# An antibody Fv against ribosomal protein bL21

The target is bL21, a protein of the large subunit of the bacterial ribosome. Its binding site spans strands and loops that mix charged side chains with nonpolar patches.

Target sequence: MYAICNLKGHQVKVRPDETIKVQYRGDTKPGDIIVLDDILLLHNGKELKIGKPTVSAKVHAKVVEHGRDPKVIVFRKKKRTEYKKHKGHKQWFTLLHIEKIEAN

Starting Fv: VH: EVQLVESGGDLVKPGGSLKLSCAASGFTFSDYAMSWVRQTPDKRLEWVATIRVHRLRTYYPDSVKGRFTISRDNAKNTLYLQMSSLKSEDSAMYYCARIEHLLGFAFDYWGQGTLVTVSA VL: DIVMTQSPSSLTVTAGEKVTMSCTSSQSLYDEQLDQNFLTWYQQKPGQPPKVLIYWASTRASGVPDRFTGSGSGTDFTLTISSVQAEDLAVYYCQNYVDDTITFGGGTKLELK

Co-folded model of the target and the binder:
Amino acid sequence: MYAICNLKGHQVKVRPDETIKVQYRGDTKPGDIIVLDDILLLHNGKELKIGKPTVSAKVHAKVVEHGRDPKVIVFRKKKRTEYKKHKGHKQWFTLLHIEKIEAN
Amino acid sequence: EVQLVESGGDLVKPGGSLKLSCAASGFTFSDYAMSWVRQTPDKRLEWVATIRVHRLRTYYPDSVKGRFTISRDNAKNTLYLQMSSLKSEDSAMYYCARIEHLLGFAFDYWGQGTLVTVSA
Amino acid sequence: DIVMTQSPSSLTVTAGEKVTMSCTSSQSLYDEQLDQNFLTWYQQKPGQPPKVLIYWASTRASGVPDRFTGSGSGTDFTLTISSVQAEDLAVYYCQNYVDDTITFGGGTKLELK
């Protein structure tokens, strides 16, 4: 069983009992349950349901913690030369544990 | 109702070992990163260890790295600090503290502390 | 390592006076992604563990009186008590959080005349 969720314009494939890394959700704390209801596709092991625009389903996810990625090298695209190869930006993220996928 | 209760502080000789415990209640212990923070006799605060939730990652300052080990038993709601090769500068009140992400990763709850004295 | 310097080390004032104390970091504590400074102020009263007073440099924790104001950004931070009360007798510590490491300032002790 899996679903494809739309998270702020990014499609993310999720399965029960997986931990996924998503964009930082700073209004949450470890232990919070969030519901992902923008479900584009659901496969229940037997059949595939495709949304246009969405499938009637919910993904329940538990916030595990927030963290920060190692350095990310930022290139300034508008310059004709590379800029600051060694100056990275660390990216904050949120870890979500997929508790269940609920078909409505 | 959040409570953190430290125990295991004692008088030890230099080079000795000691294991501290912190009993947690009133919250879902397994959801929180936890730390040990010590206060020396001159009232300075020093962070000594953190254990995260995900993969139980641990972090230490250079002053204790290799000598101290933080661990947790989520089934018993207990945080531990194993100290070895103790030095006189390790003498302090040792606090168990909870990290709260919504408060800018501050320590929002502290225990009352357990006293460690390292003396010849 | 980040060095956190607090000044003054102690203050003696009369109740009702305005008090200002500083915390300086050897590195910027500003995070561009979060648009926040990783700077926390603690109050520690005699015989008690520290308590969060201000987080993210300027946000008061729940139950903290309006007379406490945190300000500053980057490397220089200030805690101001607009009218000191008797219950404000404490040591005040600043703290950072950078790359899962934590450093405290040396503290500012507030005493009343």

All structures and binding effects described here are computed, not measured. Numbering is sequential along each chain. Binder residues are labelled heavy-chain or light-chain, and unlabelled residues are the target's. Each trial is compared with the working design, the best so far, and its edits carry forward only where stated.

## Around W92, K29 and E65

Trial 1 combines light-chain D31->S and L34->N, and predicted binding is far weaker. In CDR-L1, the aspartate forms a salt bridge with R68 and a hydrogen bond with W92, while the leucine lies against Y24 and W92. The variant cannot be placed reliably, so the lost charge and nonpolar surface are only possible causes.

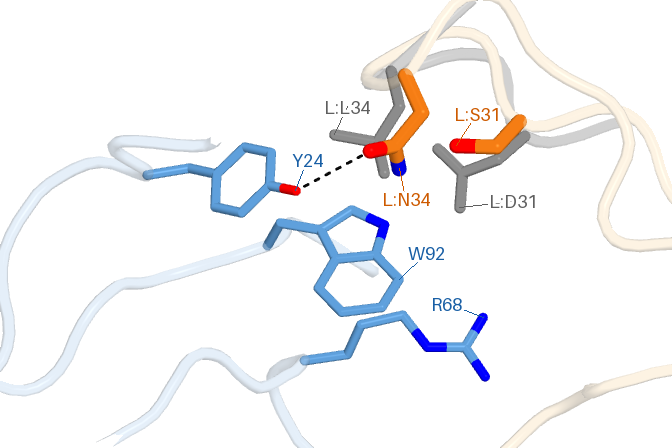
Light-chain D31->S and L34->N, with old side chains gray, new ones orange, and target Y24, R68 and W92 blue. Throughout, dashed lines are the polar contacts of just the one model drawn; a bond that most other predictions lack is treated as absent in the text.

Trial 2, heavy-chain L102->E, is predicted to be tolerated. This CDR-H3 leucine touches D27, T28 and K29, whereas glutamate touches only K29. Opposite charges may compensate for the reduced packing, although no salt bridge appears.

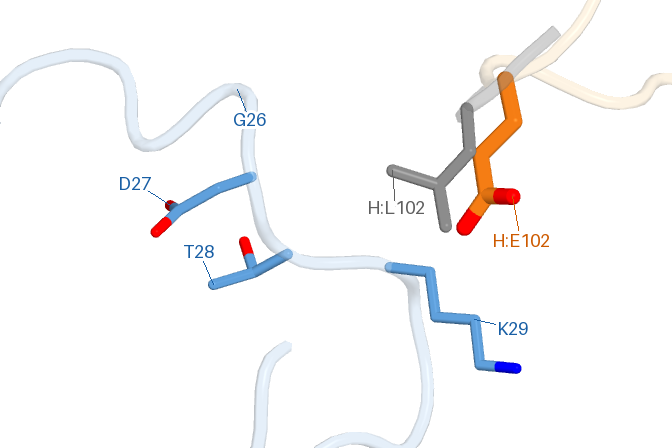
Heavy-chain L102->E beside target D27, T28 and K29.

Trial 3 pairs heavy-chain V53->L with light-chain L34->T, leaving predicted binding about the same. The new CDR-H2 leucine keeps valine's backbone hydrogen bond to E65 and adds packing against P30 and E65, while heavy-chain H54 and H101 lose their packing with E65. Threonine still meets Y24 and W92. Gains and losses may cancel.

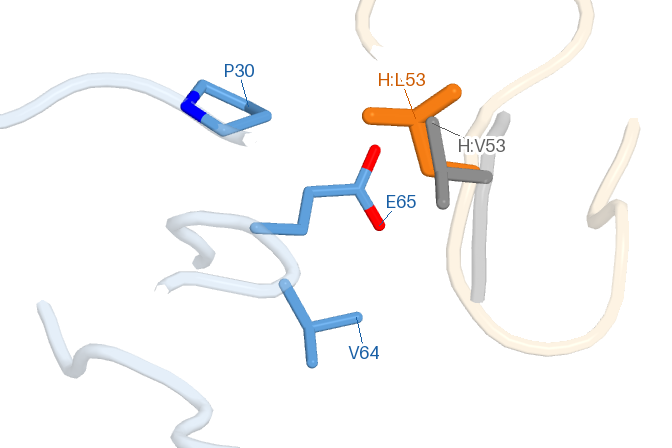
Heavy-chain V53->L near target P30, V64 and E65.

In trial 4, light-chain Q33->E, the predicted effect is neutral. Glutamate resembles glutamine in shape, and both rest against Q91 and W92 and hydrogen-bond to the W92 backbone.

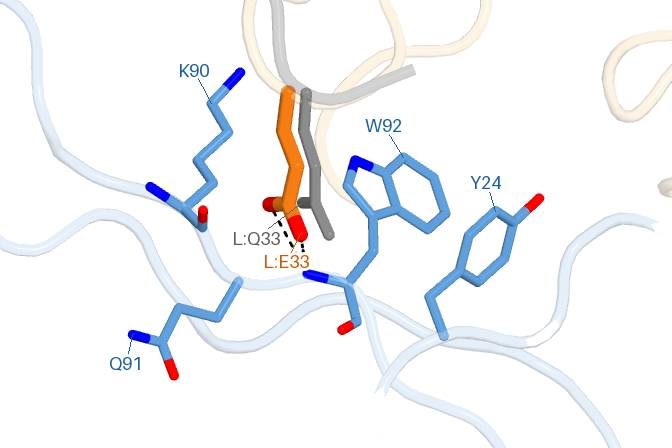
Light-chain Q33->E with target Q91 and W92.

With heavy-chain V53->I, trial 5 is predicted to bind more tightly. Isoleucine retains the backbone hydrogen bond to E65 and adds packing against P30 and E65, though heavy-chain H54 loses its own E65 packing. The extra carbon probably fills space that valine leaves empty. The edit joins the working design.

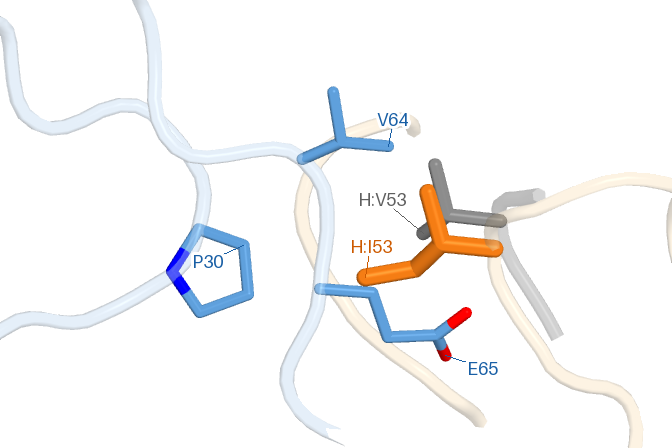
Heavy-chain V53->I near target P30, V64 and E65.

Trial 6 makes heavy-chain H101->Y and light-chain T59->N, with little change in predicted binding. Tyrosine keeps histidine's contacts with P30, E65 and H66 and adds a hydrogen bond to E65. The CDR-L2 position has no lasting target contact either way. An added hydrogen bond need not pay, since polar groups must shed water to form it.

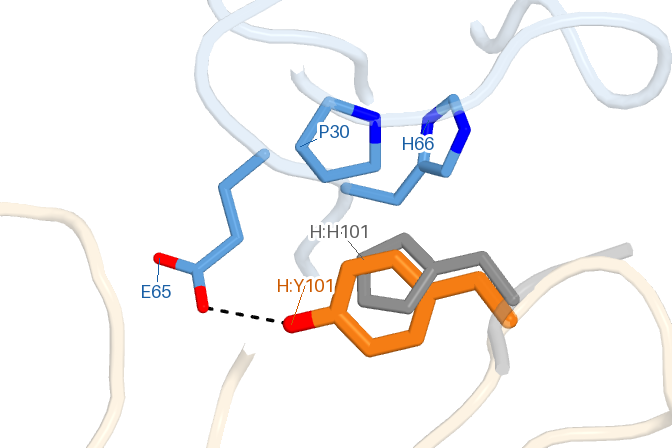
Heavy-chain H101->Y beside target P30, E65 and H66.

## The V64 patch and the light-chain loops

Trial 7 introduces heavy-chain H54->Y and light-chain D99->Y, and predicted binding is stronger. The heavy-chain tyrosine preserves histidine's packing with V64 and L95 and its backbone hydrogen bond to E65, and also reaches T19. In CDR-L3, salt bridges to R68 and K90 give way to packing against R68 and K71. Either ring may help by burying more surface, but their contributions cannot be separated. Both edits are kept.

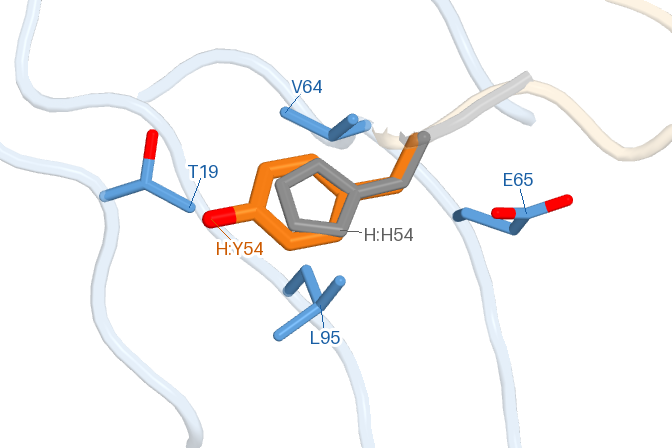
Heavy-chain H54->Y among target T19, V64, E65 and L95.

Trial 8, light-chain L34->I, is predicted to be damaging. Both isomers touch Y24 and W92, so the local contacts do not explain this. Elsewhere, heavy-chain H101 trades K29 for P30 and loses the hydrogen bonds it makes in the working design to the G26 and T28 backbones, which may contribute.

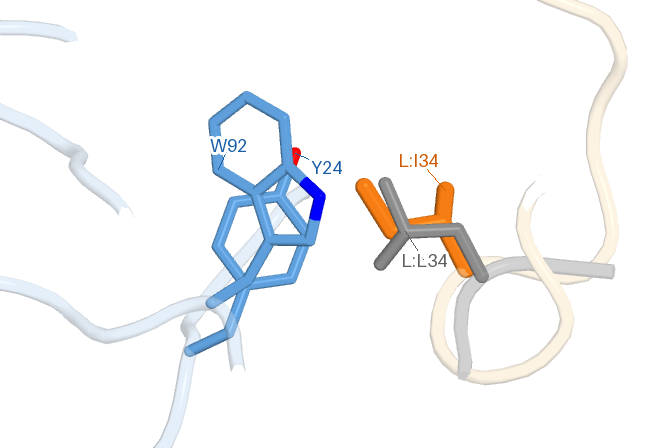
Light-chain L34->I beside target Y24 and W92.

For trial 9, light-chain Q33->L, the predicted effect is negative. Leucine still lies against W92 but lacks glutamine's hydrogen bond to its backbone. Glutamate kept that bond and was tolerated, suggesting that the polar contact matters.

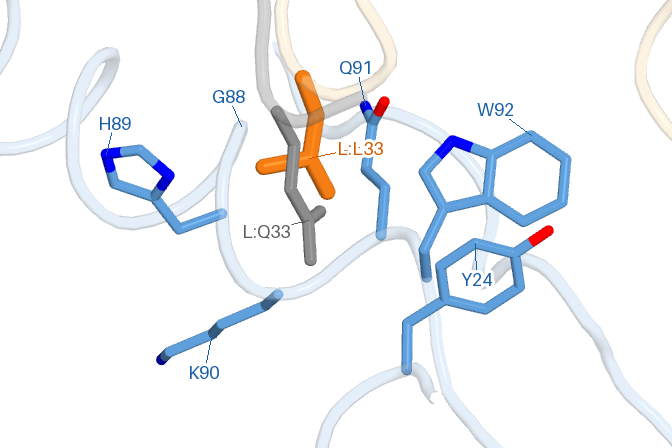
Light-chain Q33->L with target Q91 and W92.

## P30, E65 and the W92 patch

Trial 10 combines heavy-chain I53->V and L102->G, and is predicted to bind far more weakly. Valine holds E65 but loses P30, while glycine gives up leucine's contacts with D27 and K29. Heavy-chain H101 again loses its bonds to G26 and T28. This trial alone cannot apportion the damage.

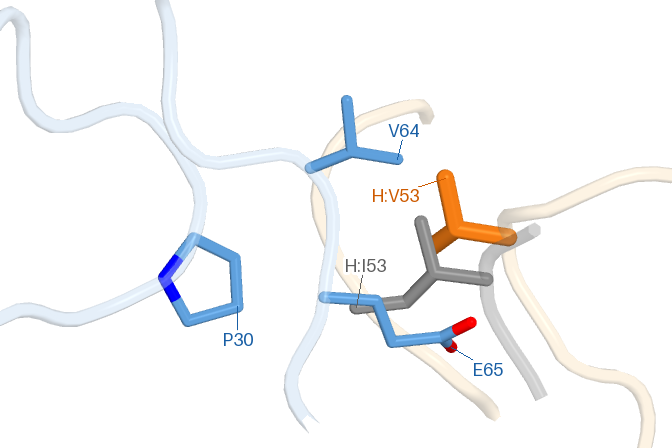
Heavy-chain I53->V near target P30, V64 and E65.

Light-chain L34->M, in trial 11, leaves predicted binding essentially unchanged. Methionine maintains the contacts with Y24 and W92. Its flexible chain may mimic leucine better than isoleucine does, with its branch close to the backbone.

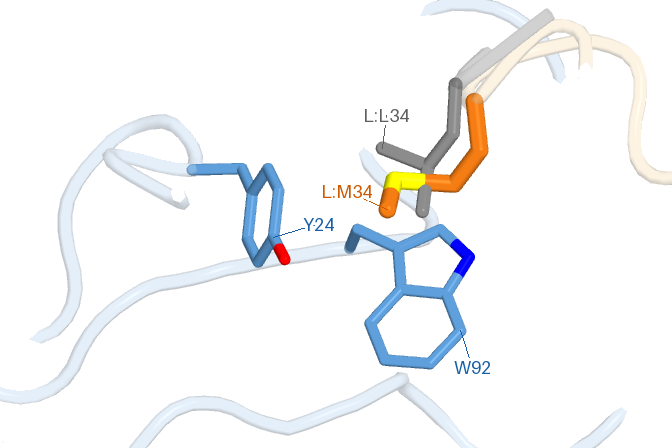
Light-chain L34->M beside target Y24 and W92.

Trial 12 makes heavy-chain I53->V alone, and predicted binding is far weaker. The side chain loses P30, and heavy-chain H101 rearranges as in trial 10, so the glycine is not needed for a large loss. Isoleucine may both cover P30 and help position CDR-H3.

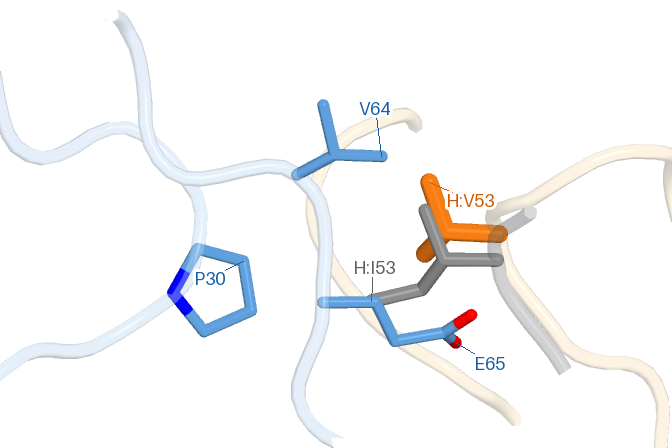
Heavy-chain I53->V with target P30, V64 and E65.

## The charged residues K29, R68 and E65

In trial 13, heavy-chain L102->D and light-chain D31->Y are predicted to be very damaging. The new aspartate gains a salt bridge to K29 but loses D27, and heavy-chain H101 releases G26 and T28. Tyrosine touches and hydrogen-bonds to R68, but the salt bridge there and the hydrogen bond to W92 are gone. Trial 1 also removed light-chain D31, which suggests it matters, though neither trial isolates it.

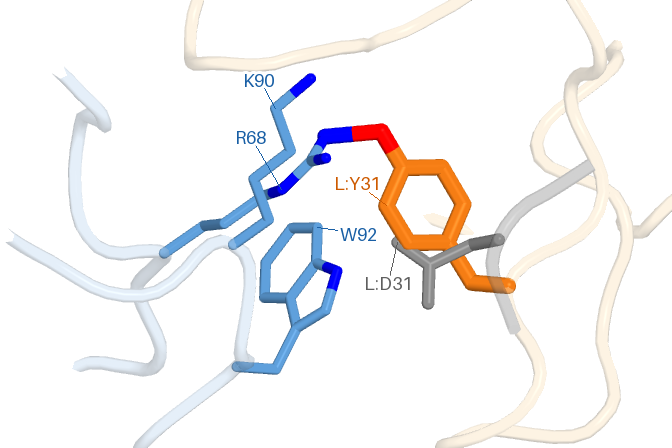
Light-chain D31->Y among target R68, K90 and W92.

Trial 14, with heavy-chain Y32->S and R52->H, is predicted to bind more weakly. Serine loses only a glancing contact with K29. Histidine touches and hydrogen-bonds to E65, but lacks arginine's salt bridge to it and hydrogen bond to the H66 backbone. Losing arginine's reach and charge is a plausible, unproven cause.

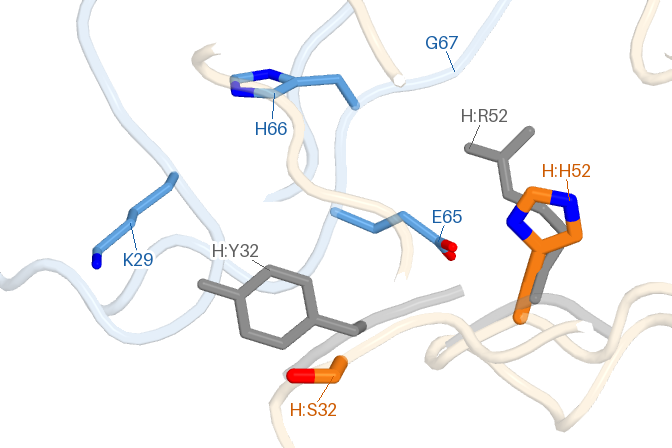
Heavy-chain Y32->S and R52->H near target K29, E65 and H66.

## CDR-H1 and CDR-H2

Trial 15 pairs heavy-chain Y32->D with I53->Y, and the predicted effect is strongly negative. The original tyrosine grazes K29, and the isoleucine fits against P30 and E65. A ring may be too bulky for the latter spot, but the variant has no dependable pose to confirm this.

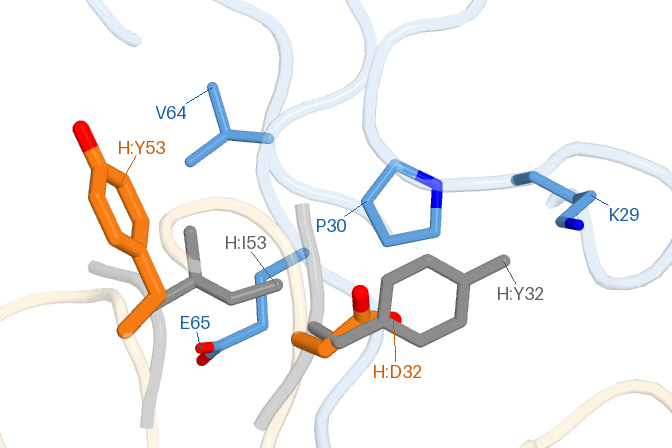
Heavy-chain Y32->D and I53->Y near target K29, P30 and E65.

With heavy-chain D31->Q and Y54->M in trial 16, predicted binding is weaker. Glutamine still touches P30, and methionine retains T19, V64, L95 and the backbone bond to E65. These unchanged contacts leave the decline unexplained.

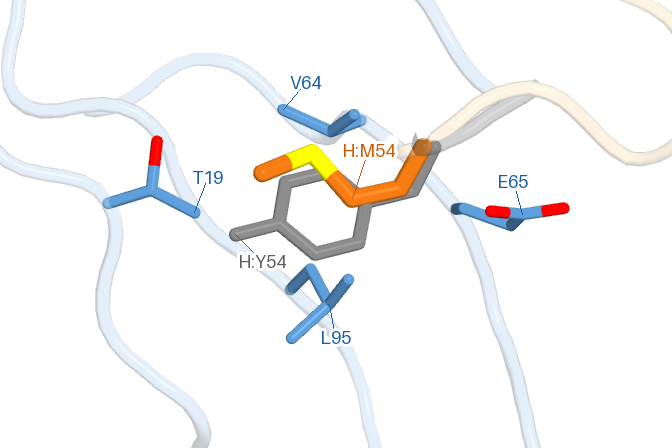
Heavy-chain Y54->M among target T19, V64 and L95.

Trial 17, heavy-chain Y54->R, is predicted to bind much more weakly. Arginine has the same partners as tyrosine, so the difference probably lies in chemistry. Burying a charge against nonpolar V64 and L95 is costly, whereas a neutral ring suits them.

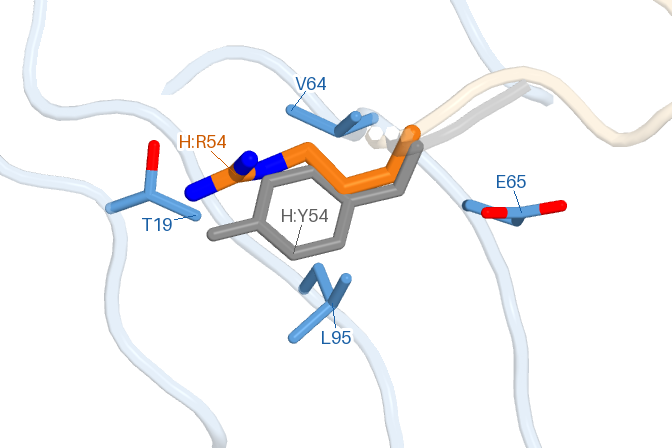
Heavy-chain Y54->R among target T19, V64 and L95.

Trial 18 brings heavy-chain D31->N and light-chain Y97->F, which together are predicted to be advantageous. Asparagine stays against P30 and adds a hydrogen bond to its backbone, presumably through the amide donor that aspartate lacks. Phenylalanine brushes R68, where tyrosine had no stable target contact. Neither edit is tested alone, and both are kept.

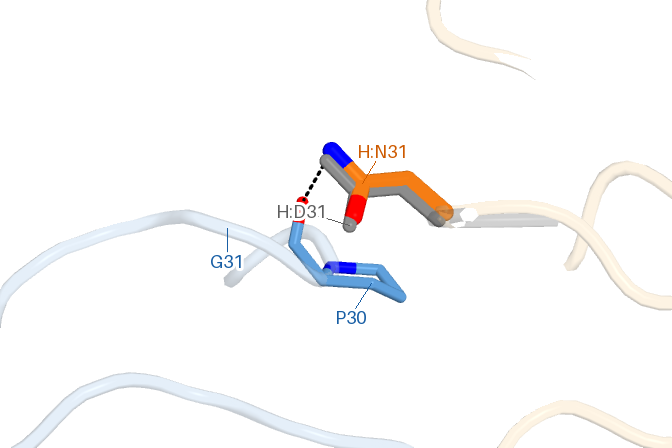
Heavy-chain D31->N beside target P30 and G31.

## The whole interface

The best design is that of trial 18, carrying heavy-chain D31->N, V53->I and H54->Y with light-chain Y97->F and D99->Y. It is predicted to bind far more tightly than the start, with moderate confidence in the modelled interface.

Final Fv: VH: EVQLVESGGDLVKPGGSLKLSCAASGFTFSNYAMSWVRQTPDKRLEWVATIRIYRLRTYYPDSVKGRFTISRDNAKNTLYLQMSSLKSEDSAMYYCARIEHLLGFAFDYWGQGTLVTVSA VL: DIVMTQSPSSLTVTAGEKVTMSCTSSQSLYDEQLDQNFLTWYQQKPGQPPKVLIYWASTRASGVPDRFTGSGSGTDFTLTISSVQAEDLAVYYCQNFVYDTITFGGGTKLELK

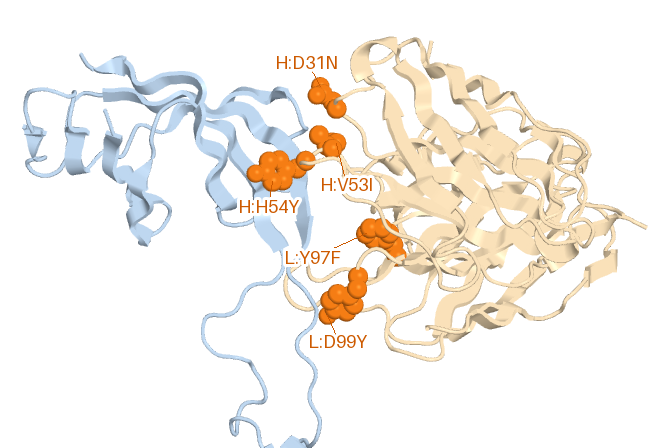
The final complex, with the target pale blue, the binder pale orange and side chains that differ from the start as orange spheres.

The predictions most clearly favor close, uncharged packing from CDR-H2: heavy-chain I53 against P30 and E65, and the ring of heavy-chain Y54 over T19, V64 and L95. On the evidence of paired edits, they also favor keeping the salt bridges from heavy-chain R52 to E65 and from light-chain D31 to R68, with an amide at heavy-chain 31 and tyrosine at light-chain 99.

Around W92, the preference is for a hydrogen-bonding residue at light-chain 33 and leucine or methionine at light-chain 34, alongside the untested rings of heavy-chain F105 and light-chain F38. The bonds from heavy-chain H101 to the G26 and T28 backbones also appear worth preserving.

The predictions argue against shortening heavy-chain I53, placing arginine at heavy-chain 54, or using leucine at light-chain 33 or isoleucine at light-chain 34.